# A minibinder against a Bdellovibrio acyl-CoA thioesterase

The target is an acyl-CoA thioesterase from Bdellovibrio sp., possibly a single domain of the protein.

Target sequence: MSEVYKSKMTVLFHQADPAGIMFFAHVFTLAHNAYEGFIQACGFDWKDWFAEPKFLVPIRHSEADYLRPFRAGESYEIEARVTEISSTSFKIHYDFLNGPHKHAVVQMVHTCIDPKTFQKSNLPEEVKLGLKTFYHQSEKLP

The site combines an aromatic patch around target Phe23, Phe24 and Phe28, an exposed strand from Arg60 to Tyr66, and a hydrophobic stretch around Leu56, Pro58 and Phe118.

Starting binder, 63 residues: GSFEEEVKKAAEILAEPFLKDVDRMINNPELKKKIKEQARKEAEKAIKQGKDPFKIKFTFPFN

A model of the two together, with the target as the first chain:
Amino acid sequence: MSEVYKSKMTVLFHQADPAGIMFFAHVFTLAHNAYEGFIQACGFDWKDWFAEPKFLVPIRHSEADYLRPFRAGESYEIEARVTEISSTSFKIHYDFLNGPHKHAVVQMVHTCIDPKTFQKSNLPEEVKLGLKTFYHQSEKLP
Amino acid sequence: GSFEEEVKKAAEILAEPFLKDVDRMINNPELKKKIKEQARKEAEKAIKQGKDPFKIKFTFPFN
């Protein structure tokens, strides 16, 4: 059974304009916040992933569909799903939801790079196994 | 003017996670410049869209 990673975030005062509307540019940072929780849900330690990595998985490509405005003081659920896993790369799909309403869709493609050679490399097997828990086919993307 | 300031602010925020990735791999000024240029273009496009739905795309230009 594939799982969906869920987290919750609230738009903060400093992230919004005087009318209380979140500045759209924060969407990738918000997705990255969810990503940091997501890799821990996959069984990985934050320090090993970001601070002292044995491998690097930088973002190679990202897309955001900004569908509805976010409002300061309101909370949104972020649902993360892995939609592609290859020998070197993986893609995460993020839905930003307030009840029945989808406010944004973010997709991020990460590619594994060897930190010693800085060349594209194979994802460690344990990484692929952790990601598979959250794997869903990508039929849902617009 | 205030349009240019808004674009600059948006571009800085958009680019941040990608620039941090570059810094963790290798300090590459040319790649950082390209990321900042992409972010500026995407920010300008998004600001001009106003309240209409829009898309933002980044691709790391590396080999």

The binder's helix 1 lies across the site, helix 2 touches target Phe24, and a short strand pairs with the target's strand. Every structure and outcome here reflects a model's prediction of the interface, and none comes from an experiment. Each variant is compared with its parent, the best design at that point, and all mutations are in the binder.

## The end of helix 1 and the loops

Met25 to Gln, Thr59 to Ile and Phe60 to Leu are together favored by the calculation, giving a new parent. Gln25 gives up packing on target Pro58 and Phe118 but hydrogen-bonds to the backbone of target Val57. Ile59 replaces a hydrogen bond to target His61 with packing, and Leu60 keeps the backbone bond to target Arg60. No single mutation can be credited.

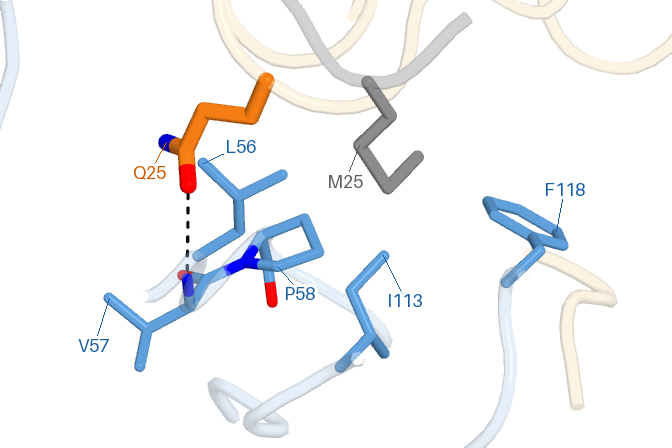
Met25 to Gln near target Leu56, Val57, Pro58 and Phe118, with the old side chain gray, the new one orange and target residues blue. In every panel, a dashed line is a polar contact in that particular model; the text counts only contacts that most of the models share.

The calculation favors Glu6 to Ile, Gln25 to Phe and Pro53 to Asn, and all are carried forward. Ile6 packs on target Phe23, which the glutamate only grazed. Phe25 trades the hydrogen bond for nonpolar contact with target Leu56, Pro58 and Phe118. Asn53, which unlike proline has a backbone NH, forms a backbone bond with target Tyr66.

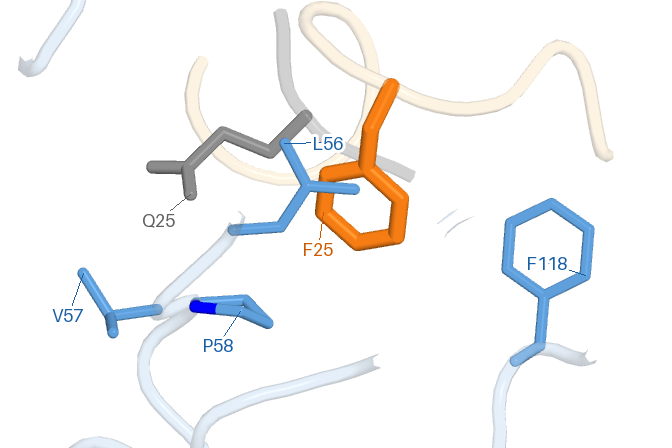
Gln25 to Phe beside target Leu56, Pro58 and Phe118.

## The paired strand and its neighbors

Asp21 to Lys, Phe54 to Tyr and Lys55 to Asp are strongly disfavored, with no reliable placement of the binder. In the parent, Phe54 packs on target Phe24 and Tyr66, and Lys55 forms a salt bridge with target Asp65. Setting one aspartate opposite another is a plausible cost.

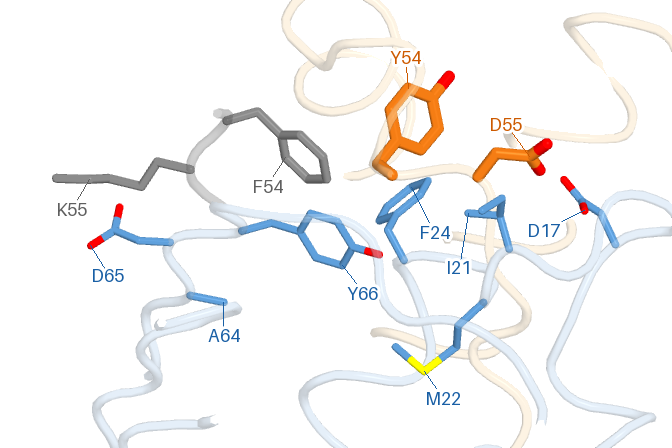
Phe54 to Tyr and Lys55 to Asp, overlaid on the parent's pose, near target Phe24, Asp65 and Tyr66.

The variant with Ile26 to Met, Ile56 to Asn and Phe62 to Tyr is heavily disfavored and has no dependable pose. All three original side chains make nonpolar contacts. Ile56 lies against target Phe24 and Phe28, where a polar amide probably fits poorly.

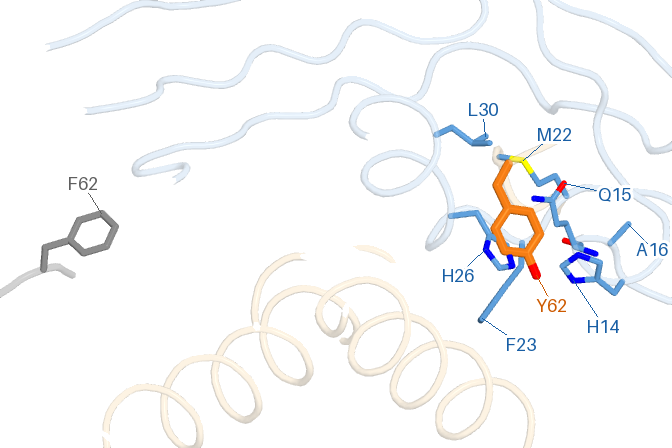
Phe62 to Tyr, overlaid on the parent's pose, with target His14, Gln15, Met22 and Phe23.

Phe18 to Trp, Lys51 to Arg and Leu60 to Arg are disfavored by a wide margin. The bulkier Trp18 loses target Phe28 and touches His61 instead, while Arg51 makes no lasting contact. The binder's new Arg60 keeps its backbone bond but sits near the target's own Arg60, suggesting charge repulsion.

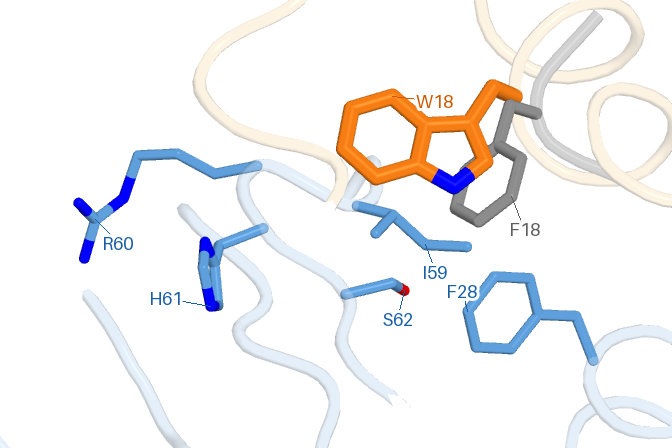
Phe18 to Trp among target Phe28, Ile59, His61 and Ser62.

The calculation is indifferent to Asp21 to Val, Asp52 to Pro and Leu60 to Phe, so the parent stays. Val21 still packs on target Pro58 but loses the hydrogen bond to target Ile59, and Pro52 stays peripheral. Phe60 retains the backbone bond to target Arg60, which may matter more than the choice of hydrophobic side chain.

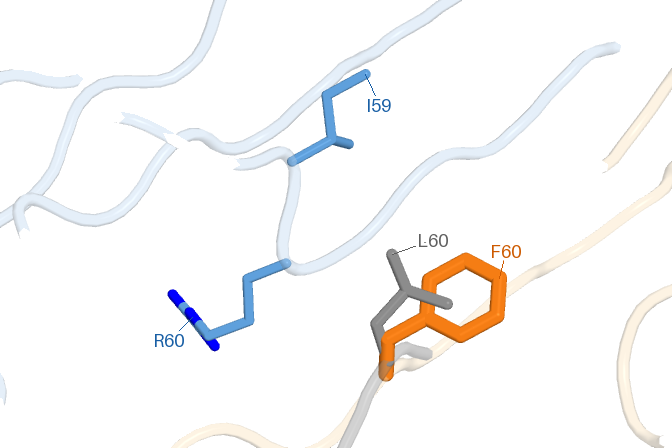
Leu60 to Phe next to target Ile59 and Arg60.

Pro17 to Glu, Asn53 to Glu and Phe54 to Ile are disfavored. Glu17 gains a hydrogen bond to target Thr29, but Glu53 and Ile54 both lose their backbone bonds with target Tyr66, and Ile54 no longer reaches target Phe24. Fraying at this end of the strand pairing likely outweighs the gain.

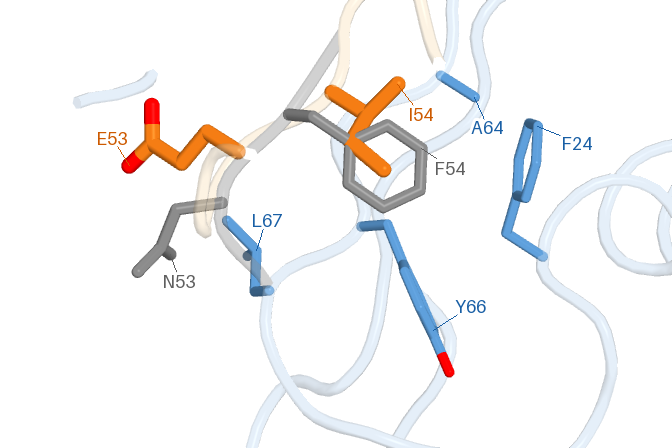
Phe54 to Ile and Asn53 to Glu near target Phe24, Tyr66 and Leu67.

## Along the face of helix 1

With Asp21 to Val, Ile26 to Leu and Asn53 to Pro, the design is strongly disfavored and finds no convincing pose. Val21 was tolerated earlier, and Leu26 is a conservative change beside target Phe118. Pro53 cannot donate a backbone hydrogen bond to target Tyr66, but the starting design docked with that proline, so the explanation is incomplete.

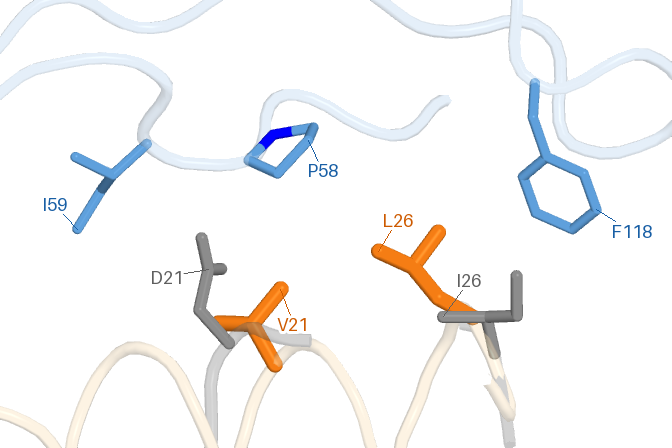
Asp21 to Val and Ile26 to Leu, overlaid on the parent's pose, by target Pro58, Ile59 and Phe118.

The calculation sharply disfavors Leu14 to Pro, Asn53 to Pro and Leu60 to Phe, and cannot place the binder reliably. Leu14 packs on target Ala25 and Phe28 in the parent. Proline removes that bulk and may kink helix 1.

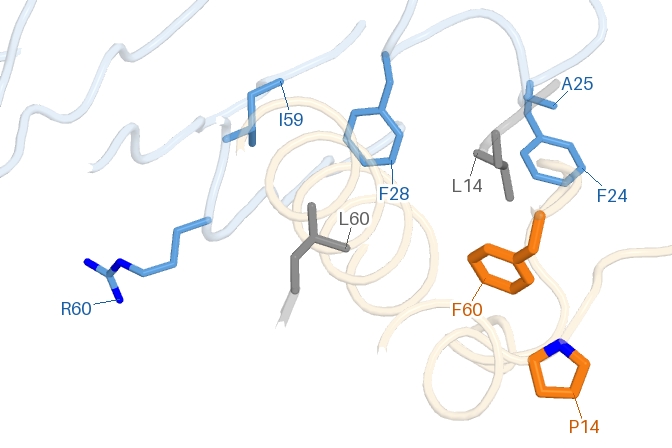
Leu60 to Phe and Leu14 to Pro, overlaid on the parent's pose, with target Ala25, Phe28 and Arg60.

Ile13 to Thr, Phe18 to Leu and Arg24 to Met are neither favored nor disfavored, and are not kept. Thr13 loses target Phe23, Leu18 retains only target Ile59, and Met24 just brushes target Phe50. New helix contacts with target Phe24 and Thr29 may compensate.

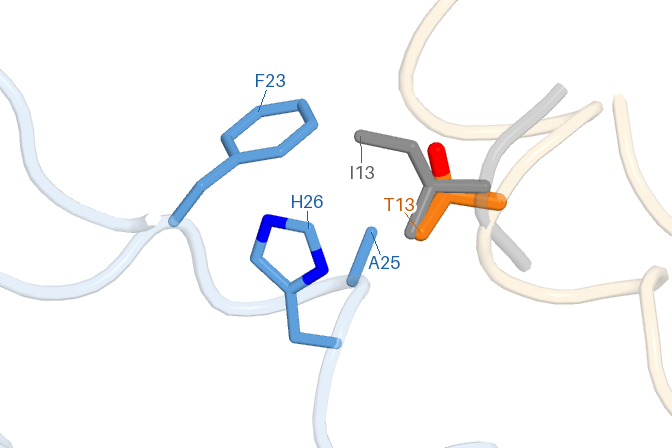
Ile13 to Thr beside target Phe23, Ala25 and His26.

Ala10 to Val, Arg24 to Glu and Phe54 to Tyr are strongly disfavored, leaving the pose unresolved. Valine may crowd target Phe23 and Phe24, and Glu24 reverses a charge beside target Phe50. Both variants carrying Tyr54 lose their pose, hinting that its hydroxyl is unwelcome, although it is never tested alone.

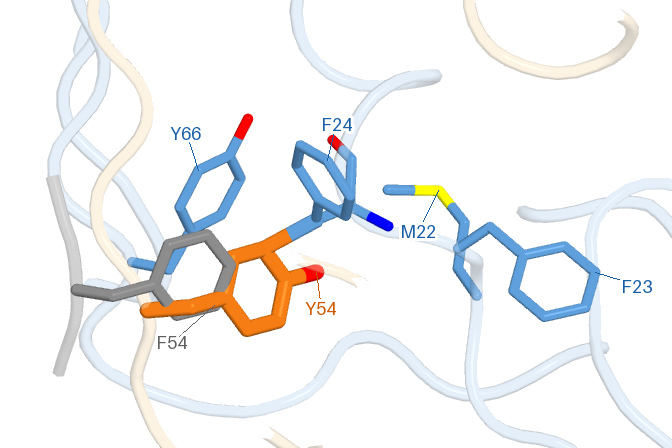
Phe54 to Tyr near target Met22, Phe23, Phe24 and Tyr66.

The combination of Ile13 to Val, Asp52 to Val and Asn53 to Phe is heavily disfavored and yields no trustworthy pose. Val13 shortens the side chain facing target Phe23, but the similarly sized threonine was tolerated. Two hydrophobic residues in the loop beside target Tyr66 seem the likelier cause.

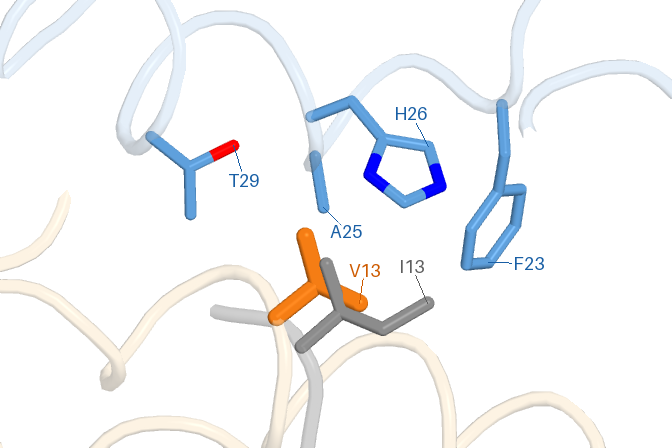
Ile13 to Val with target Phe23, Ala25, His26 and Thr29.

Asp21 to Gln, Ile26 to Leu and Asp52 to Gly are favored by the calculation, and this variant becomes the parent. The longer Gln21 keeps the hydrogen bond to the backbone of target Ile59 and also packs on that residue. Leu26 adds target Pro58 to its Phe118 contact, and Phe25 now reaches target Phe50. Gly52 hardly meets the target but may relax the loop.

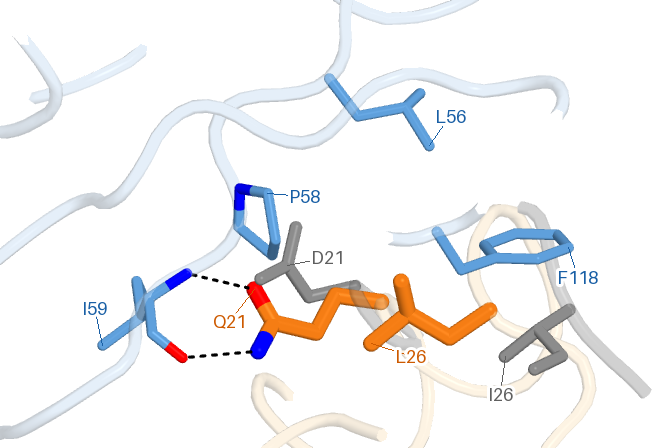
Asp21 to Gln and Ile26 to Leu against target Leu56, Pro58, Ile59 and Phe118.

## Where strand and helix meet the target

The calculation strongly disfavors Lys9 to Gly, Lys55 to Ile and Ile59 to Met. The pose shifts, and none of the new residues holds a steady contact. Gly9 gives up target Phe23 and may weaken the helix, while Ile55 forfeits salt bridges with target Glu63 and Asp65.

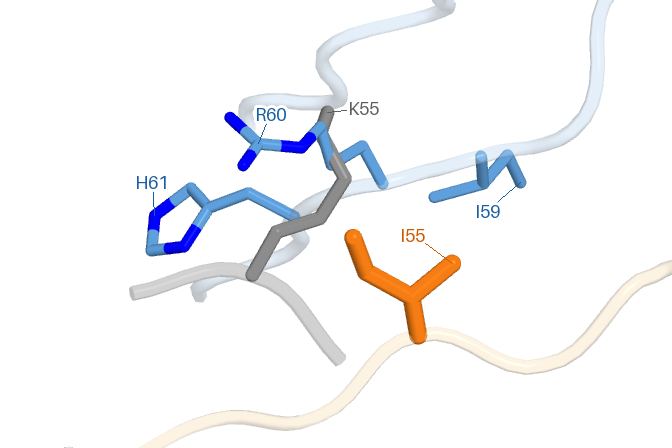
Lys55 to Ile, with the parent overlaid on the variant's pose, near target Ile59, Arg60 and His61.

Leu14 to Gln, Ile47 to Met and Ile56 to Tyr are disfavored by a large margin. Gln14 loses target Ala25, though Met47 stays on target Phe24. Tyr56 keeps its backbone bond with target Ala64 but loses Phe24 and Tyr66. The aromatic patch appears to prefer compact nonpolar partners at positions 14 and 56.

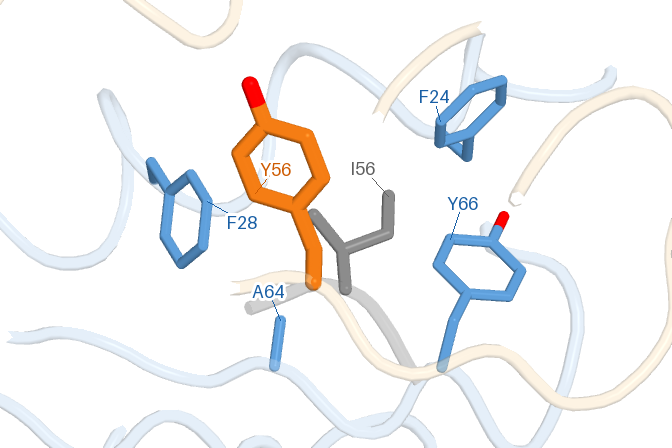
Ile56 to Tyr among target Phe24, Phe28, Ala64 and Tyr66.

Ile13 to Met, Phe25 to Tyr and Ile59 to Leu leave the calculation essentially unmoved, and the parent stands. Met13 preserves the isoleucine's contacts, Tyr25 adds a hydrogen bond to the backbone of target Phe50, and Leu59 packs on target His61. These additions bring no evident net benefit.

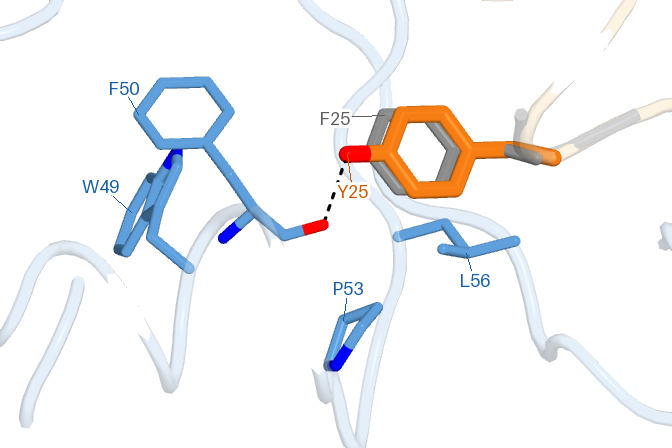
Phe25 to Tyr beside target Trp49, Phe50, Pro53 and Leu56.

## What this target wants

The best design carries Ile6, Gln21, Phe25, Leu26, Gly52, Asn53, Ile59 and Leu60. It is strongly favored over the start, and its interface is predicted with confidence.

Final sequence: GSFEEIVKKAAEILAEPFLKQVDRFLNNPELKKKIKEQARKEAEKAIKQGKGNFKIKFILPFN

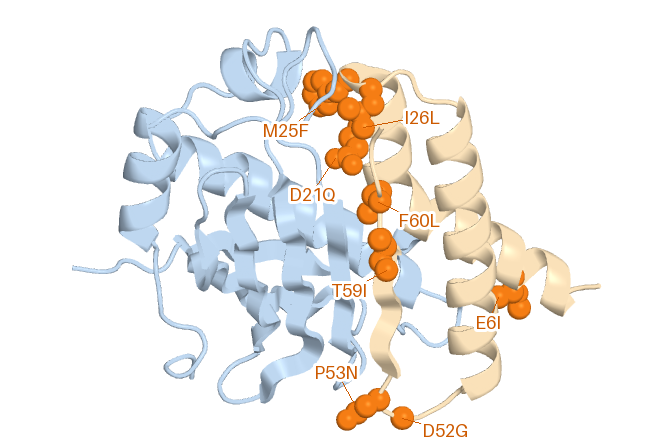
The final complex, with the target pale blue, the binder pale orange and side chains that differ from the start as orange spheres.

The predictions favor a binder strand paired with the target from Arg60 to Tyr66, through the backbone of binder positions 54, 56, 58 and 60. Binder Phe54, Ile56 and Phe58, together with Ala10, Leu14 and Phe18, cover the aromatic patch with nonpolar side chains. Lys55 supplies a positive charge opposite target Glu63 and Asp65.

At the end of helix 1, the favored arrangement is glutamine at 21, bonded to the target backbone, with an aromatic at 25 and leucine at 26 on the hydrophobic stretch. Binder positions 13, 18 and 60 allow some variation. Asn53 is worth keeping, since every variant replacing it is disfavored.

Because the mutations come in groups, the warnings are inferences. The predictions argue against polar residues at binder positions 14 and 56, proline at 14, tyrosine at 54, tryptophan at 18, removing the positive charge at 55, and adding one opposite target Arg60.